# Nanobody mutations against ribonuclease VapC

The target was ribonuclease VapC from Micrococcales.

Target sequence: MDYPVILLDTNVLIAPPAVWPAGAVLGSSIISLAELQHGIRSSASEEIRRNRVHRLAVWRELMDWILFDEHAAESYGELAARVKRLRPQHARSKDIMIAAQAHSLGIPLMTRNARDFEWVEDVVEILEAGD

Starting nanobody, numbered sequentially along the chain: DVQLVESGGGLVHPGGSLRLSCAASGRTSGVHTMGWFRQAPGKDREFVAAILWQLGKTYYADSVQGRFTISRDNDKNSVYLQMNSLKPEDTAVYYCAARKRLSFSSRPEDVDYWGRGTQVTVSS

The predicted pose of the binder on its target:
Amino acid sequence: MDYPVILLDTNVLIAPPAVWPAGAVLGSSIISLAELQHGIRSSASEEIRRNRVHRLAVWRELMDWILFDEHAAESYGELAARVKRLRPQHARSKDIMIAAQAHSLGIPLMTRNARDFEWVEDVVEILEAGD
Amino acid sequence: DVQLVESGGGLVHPGGSLRLSCAASGRTSGVHTMGWFRQAPGKDREFVAAILWQLGKTYYADSVQGRFTISRDNDKNSVYLQMNSLKPEDTAVYYCAARKRLSFSSRPEDVDYWGRGTQVTVSS
């Protein structure tokens, strides 16, 4: 019995798909937690902030937040050097760090914007989240 | 570059308990899934239990569900298999297994590192 493990990009946590791959085990990055915390503190209104706080609390009950460890750091060095060579005008460091985690763990990364990860699709399986 | 050493095997009467240990050494930072397989005489190596290191999710073969518990000790780079309510059918060589991927697979072909094995015998 095999169940896939899938690392979720921040934009999937913000806008989750209605349907997940059958039997999938979902993992989230500590980098995404940092981004969600920033979003709470940058909210345009108190109503938006409260909604974001509530949604994060739900996710914190459901998710284990994968730390950025030494193996992820080794992958980051490889991928960041690759970005510099192949796409020098790319990309946010947070995207590279999340991709490095997926790379180090040997698991696919699910995102709502696969274009953000075109530079790694040959070494990291990229899954686009559905509606 | 990763060595796995099992211990804790032995002879036990039906209904008894044993606790297997597996210590990992070497370049363990790239090991993301650990578990146990077993092989009875004349049979293929079969999945017993696994744990996803970073997530703590555990998996068990149907034949051991509810009787065996896999756990880990981060400080010692070790996994354990608590085996309770042992049956003669549990008699086998138990192998520690490790994978470079954070994913579950019950197939021996997907294992990256094997231990040497420890004998478990359940007999009157």

All structures and binding effects described here were predicted by computation, not measured.

## 1. p.Arg101Asn and p.Ser105Leu

This candidate was strongly disfavored by the calculation. In the parent, here the starting nanobody, CDR3 residue Arg101 lay against target Gly106 and hydrogen-bonded to its backbone, while binder Ser105 only grazed target Asp2. Asparagine has less reach, and leucine may suit an acidic neighbor poorly, but no reliable binding geometry emerged to test either idea.

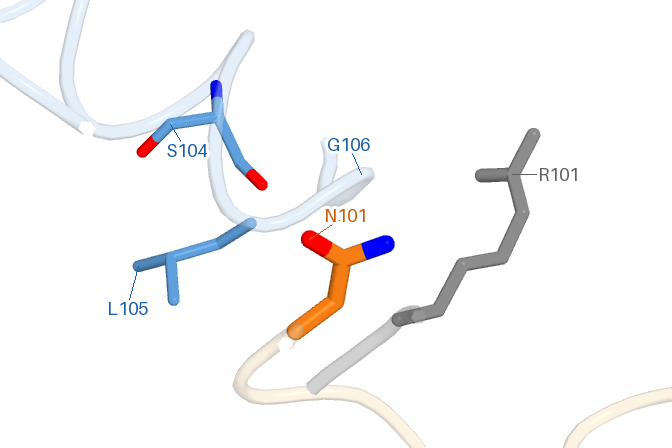
The p.Arg101Asn site with target Ser104, Leu105 and Gly106; in close-ups, old side chains are gray, new ones orange and target residues blue. Dashes in these pictures mark polar contacts in a single prediction; only those that persist from model to model count as bonds in the text.

## 2. p.Ser29Asn and p.Arg101Phe

The predicted effect was strongly negative. CDR1 residue Ser29 had only brushed target His71. Phenylalanine at binder position 101 could not donate arginine's hydrogen bond to target Gly106, though the model was too uncertain to assign blame.

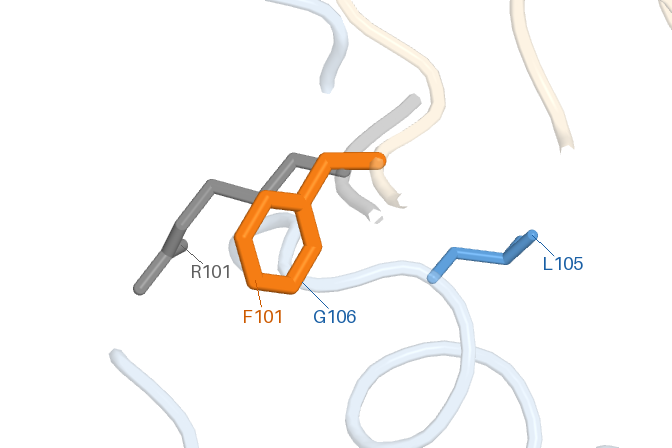
The p.Arg101Phe site with target Leu105 and Gly106.

## 3. p.His32Phe and p.Leu55Lys

The pair came out far behind in the prediction, without a dependable pose. CDR1 residue His32 had rested against target His71 and Leu105, hydrogen-bonding to His71 and the Ser104 backbone. Phenylalanine kept a ring but lacked the polar nitrogens. In CDR2, lysine replaced a leucine nestled against target Val5 and Ile66, probably a poor place for a charge.

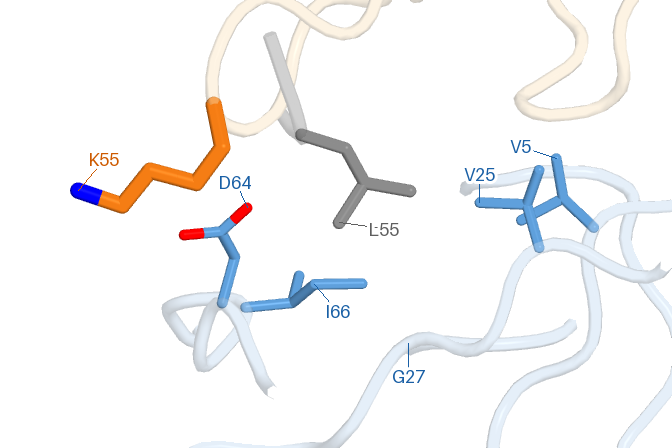
The p.Leu55Lys variant laid onto the parent's pose, with target Val5, Val25, Gly27, Asp64 and Ile66.

## 4. p.Arg27Glu and p.Phe104Thr

These mutations were predicted to destabilize the complex severely. CDR1 residue Arg27 had formed a salt bridge with target Glu74, so reversing its charge could have introduced repulsion. In CDR3, threonine removed the ring that had leaned on target Asp2. The new contacts could not be established.

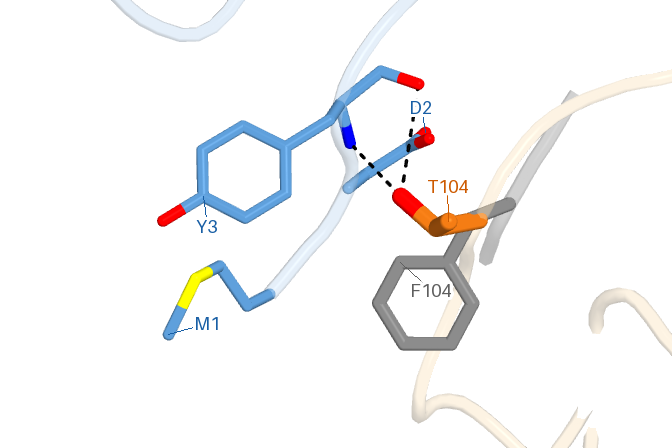
The p.Phe104Thr site with target Met1, Asp2 and Tyr3.

## 5. p.Arg101Leu and p.Phe104His

The calculation heavily disfavored this candidate and could not place it with confidence. Leucine gave up the parent's side-chain hydrogen bond to target Gly106, and histidine offered target Asp2 a smaller, more polar ring. Either change could have been responsible.

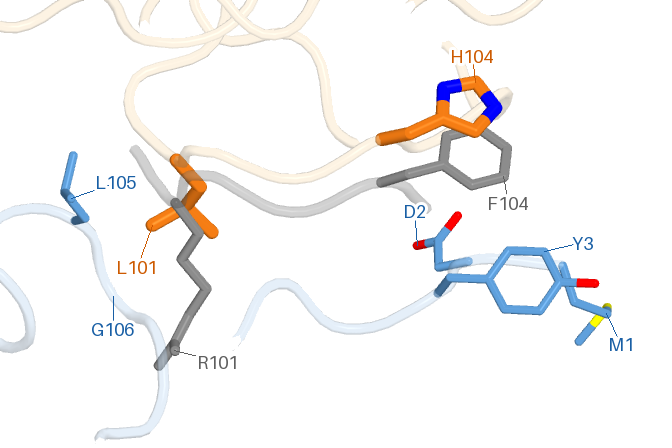
The p.Arg101Leu and p.Phe104His sites with target Met1, Asp2, Tyr3, Leu105 and Gly106.

## 6. p.Arg27Asn and p.Lys100Pro

This candidate fell far behind in the prediction, and its position on the target was unresolved. Neutral asparagine could not keep the salt bridge to target Glu74. Binder Lys100 had only skimmed target Ser104 and Leu105, but proline restricts the backbone and may have distorted CDR3.

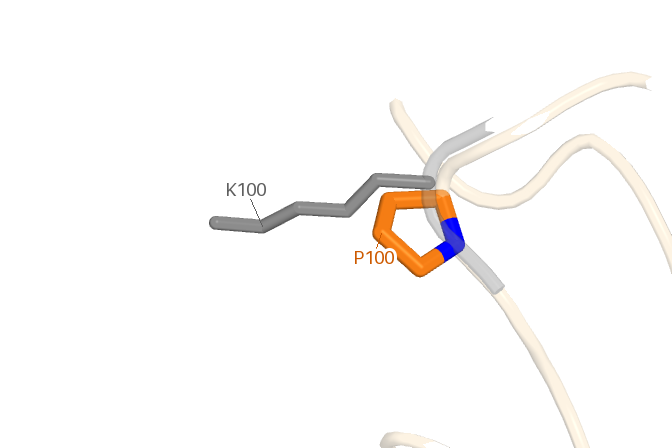
The p.Lys100Pro site, with no target residue close enough to be drawn.

## 7. p.His32Ile and p.Gln54Val

The predicted effect was sharply negative. Isoleucine lacked histidine's means of hydrogen-bonding to target His71 and Ser104, while valine shortened a CDR2 side chain that had touched target Leu105. Both losses were plausible causes, although no trustworthy pose showed them.

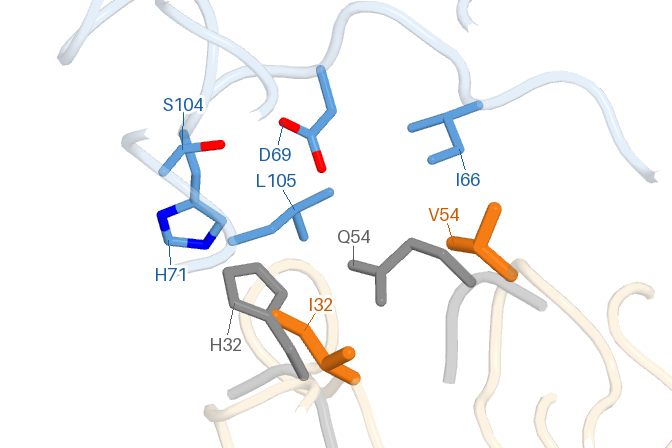
The p.His32Ile and p.Gln54Val sites with target Ile66, Asp69, His71, Ser104 and Leu105.

## 8. p.Leu102Met and p.Ser106Phe

Marked destabilization of the complex was predicted. CDR3 residue Leu102 had lain against target Leu105, their backbones joined by a hydrogen bond, and flexible methionine may have fitted less snugly. Phenylalanine added bulk where binder Ser106 had just reached target Asp2. The resulting arrangement was too uncertain to interpret.

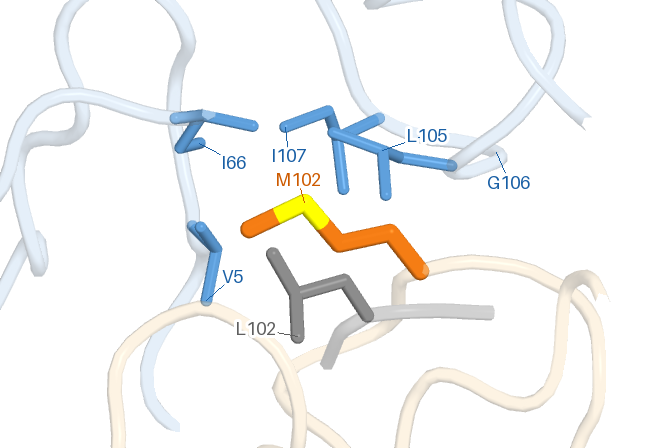
The p.Leu102Met variant laid onto the parent's pose, with target Val5, Ile66, Leu105, Gly106 and Ile107.

## 9. p.Arg101Gln and p.Asp110Ser

This candidate came out ahead in the prediction and became the parent. Binder Gln101 stayed against target Gly106 without arginine's hydrogen bond, so that bond was evidently dispensable here. CDR3 position 110 made no lasting target contact before or after.

The gains lay elsewhere. Binder Phe104 now rested on target Tyr3 and formed a backbone-to-backbone hydrogen bond with it, while binder Ser105 hydrogen-bonded to target Asp2. CDR3 may have settled more closely along the target's N-terminus, but neither mutation could be credited alone.

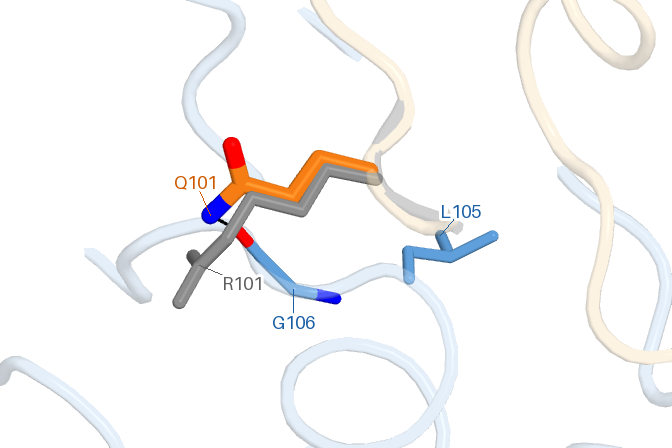
The p.Arg101Gln site with target Leu105 and Gly106.

## 10. p.Ser29Ala and p.Leu55Pro

The pair was strongly disfavored by the calculation, which found no convincing pose. Alanine altered only a glancing contact with target His71. Proline was the likelier culprit, since it removed the leucine facing target Val5 and Ile66 and constrained the CDR2 backbone.

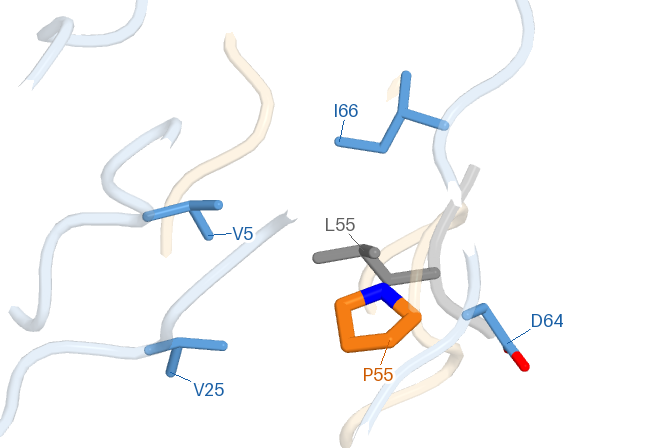
The p.Leu55Pro site with target Val5, Val25, Asp64 and Ile66.

## 11. p.Ser29Leu and p.Ser106Thr

These mutations were predicted to stabilize the complex, and both were carried into the new parent. Where binder Ser29 had grazed target His71, leucine packed against both Glu70 and His71 on that helix. Binder Thr106 kept serine's hydrogen bonding to the target Met1 backbone and also nestled against that residue, while binder Phe104 lost its contact with Met1. Added nonpolar surface with preserved hydrogen bonding probably helped, though each mutation's share was unknown.

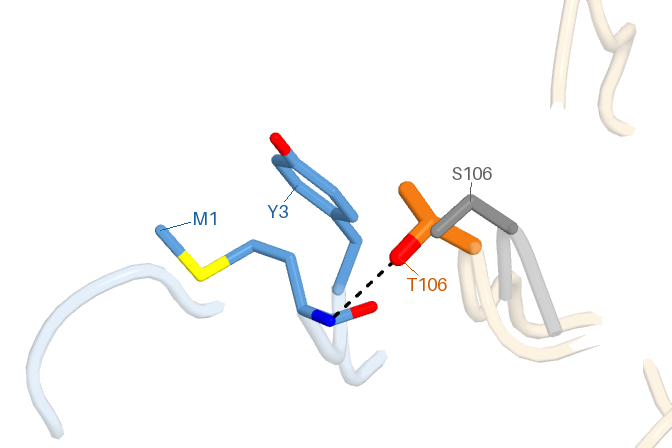
The p.Ser106Thr site with target Met1 and Tyr3.

## 12. p.His32Leu and p.Ser105His

The prediction put this candidate far behind, with no credible binding mode. Like phenylalanine and isoleucine before it, leucine could not supply the side-chain hydrogen bonds of binder His32 to target His71 and Ser104. Histidine also enlarged binder position 105, where serine had bonded to target Asp2.

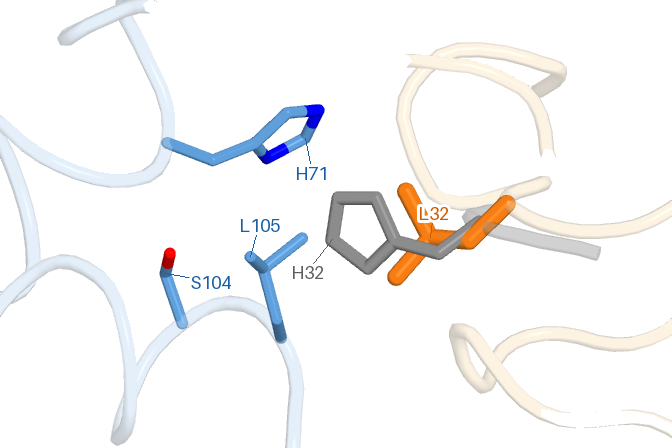
The p.His32Leu site with target His71, Ser104 and Leu105.

## 13. p.Ser103Met and p.Arg107Glu

The predicted effect was negative. CDR3 residue Ser103 had skimmed target Tyr3, Pro4 and Val5, whereas methionine reached target Ile107. Binder Gln101 also gained a hydrogen bond to the target Gly106 backbone. However, binder Arg107 had formed a salt bridge with target Asp2, and glutamate traded it for a hydrogen bond to the target Met1 backbone. Losing that charge pairing probably outweighed the gains.

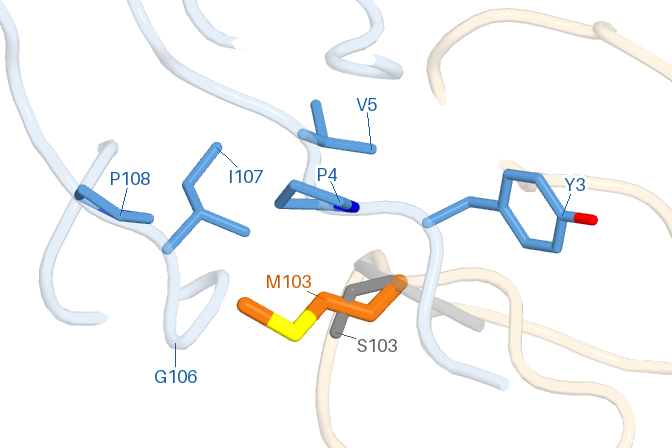
The p.Ser103Met site with target Tyr3, Pro4, Val5, Gly106, Ile107 and Pro108.

## 14. p.Ser105His and p.Thr106Gln

The calculation strongly disfavored this candidate. Binder His105 preserved the hydrogen bond to target Asp2 and added packing against it. Binder Gln106 still touched target Met1 but lost threonine's hydrogen bonding to it, including the backbone pairing. That loss may have loosened CDR3, although histidine had appeared in another poor candidate and could not be cleared.

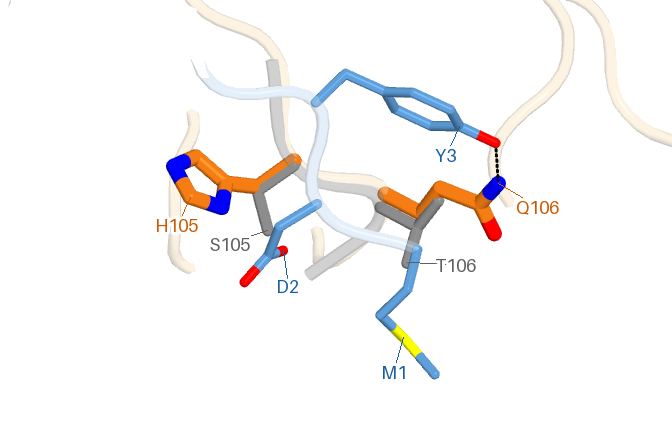
The p.Thr106Gln and p.Ser105His sites with target Met1, Asp2 and Tyr3.

## 15. p.Leu29Asn and p.Leu102Ser

A large destabilization was predicted, and the pose was unreliable. Binder Leu29 had covered target Glu70 and His71, while binder Leu102 had lain against target Leu105 and Ile107. Substituting polar residues probably sacrificed nonpolar contact at both sites.

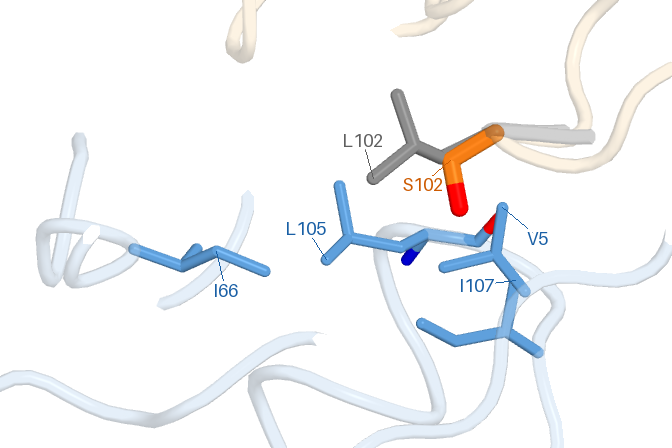
The p.Leu102Ser variant laid onto the parent's pose, with target Val5, Ile66, Leu105 and Ile107.

## What the predictions favor

The best design was candidate 11, carrying p.Ser29Leu, p.Arg101Gln, p.Ser106Thr and p.Asp110Ser. It came out far ahead of the start in the prediction, with moderate confidence in its modelled interface.

Final sequence: DVQLVESGGGLVHPGGSLRLSCAASGRTLGVHTMGWFRQAPGKDREFVAAILWQLGKTYYADSVQGRFTISRDNDKNSVYLQMNSLKPEDTAVYYCAARKQLSFSTRPESVDYWGRGTQVTVSS

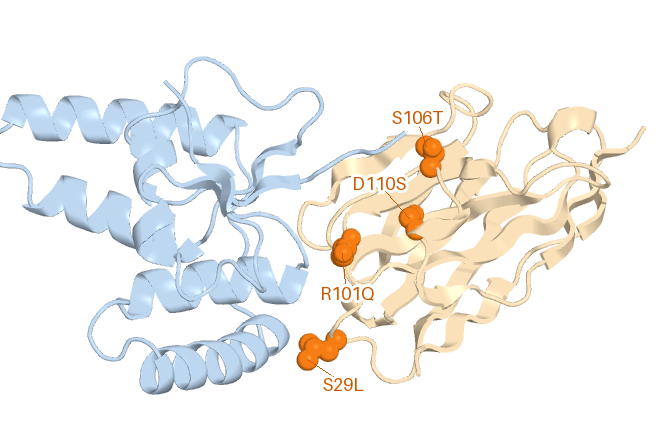
The final complex, with the target pale blue, the binder pale orange and side chains differing from the start as orange spheres.

The predictions favored a CDR3 that followed the target's N-terminus: Phe104 paired with target Tyr3, small hydroxyl-bearing residues at 105 and 106 bonded to target Asp2 and Met1, and positive Arg107 faced target Asp2. Binder Gln101, introduced alongside Ser110, sat on target Gly106.

Elsewhere, they favored leucines at binder positions 29, 55 and 102, against target Glu70 and His71, Ile66, and Leu105 and Ile107, respectively. Binder His32 supplied both packing and hydrogen bonds around target His71, Ser104 and Leu105. Binder Gln54 bonded to target Asp69, while binder Lys57 and Tyr59 rested on target Val25 and Tyr3. The starting salt bridge from binder Arg27 was not among the final contacts.

Because mutations always came in pairs, the warnings are tentative. The predictions argued against nonpolar replacements for binder His32, polar replacements for those leucines, proline at 55 or 100, bulky residues at 105 or 106, and negative charge at 27 or 107, near the target's acidic side chains.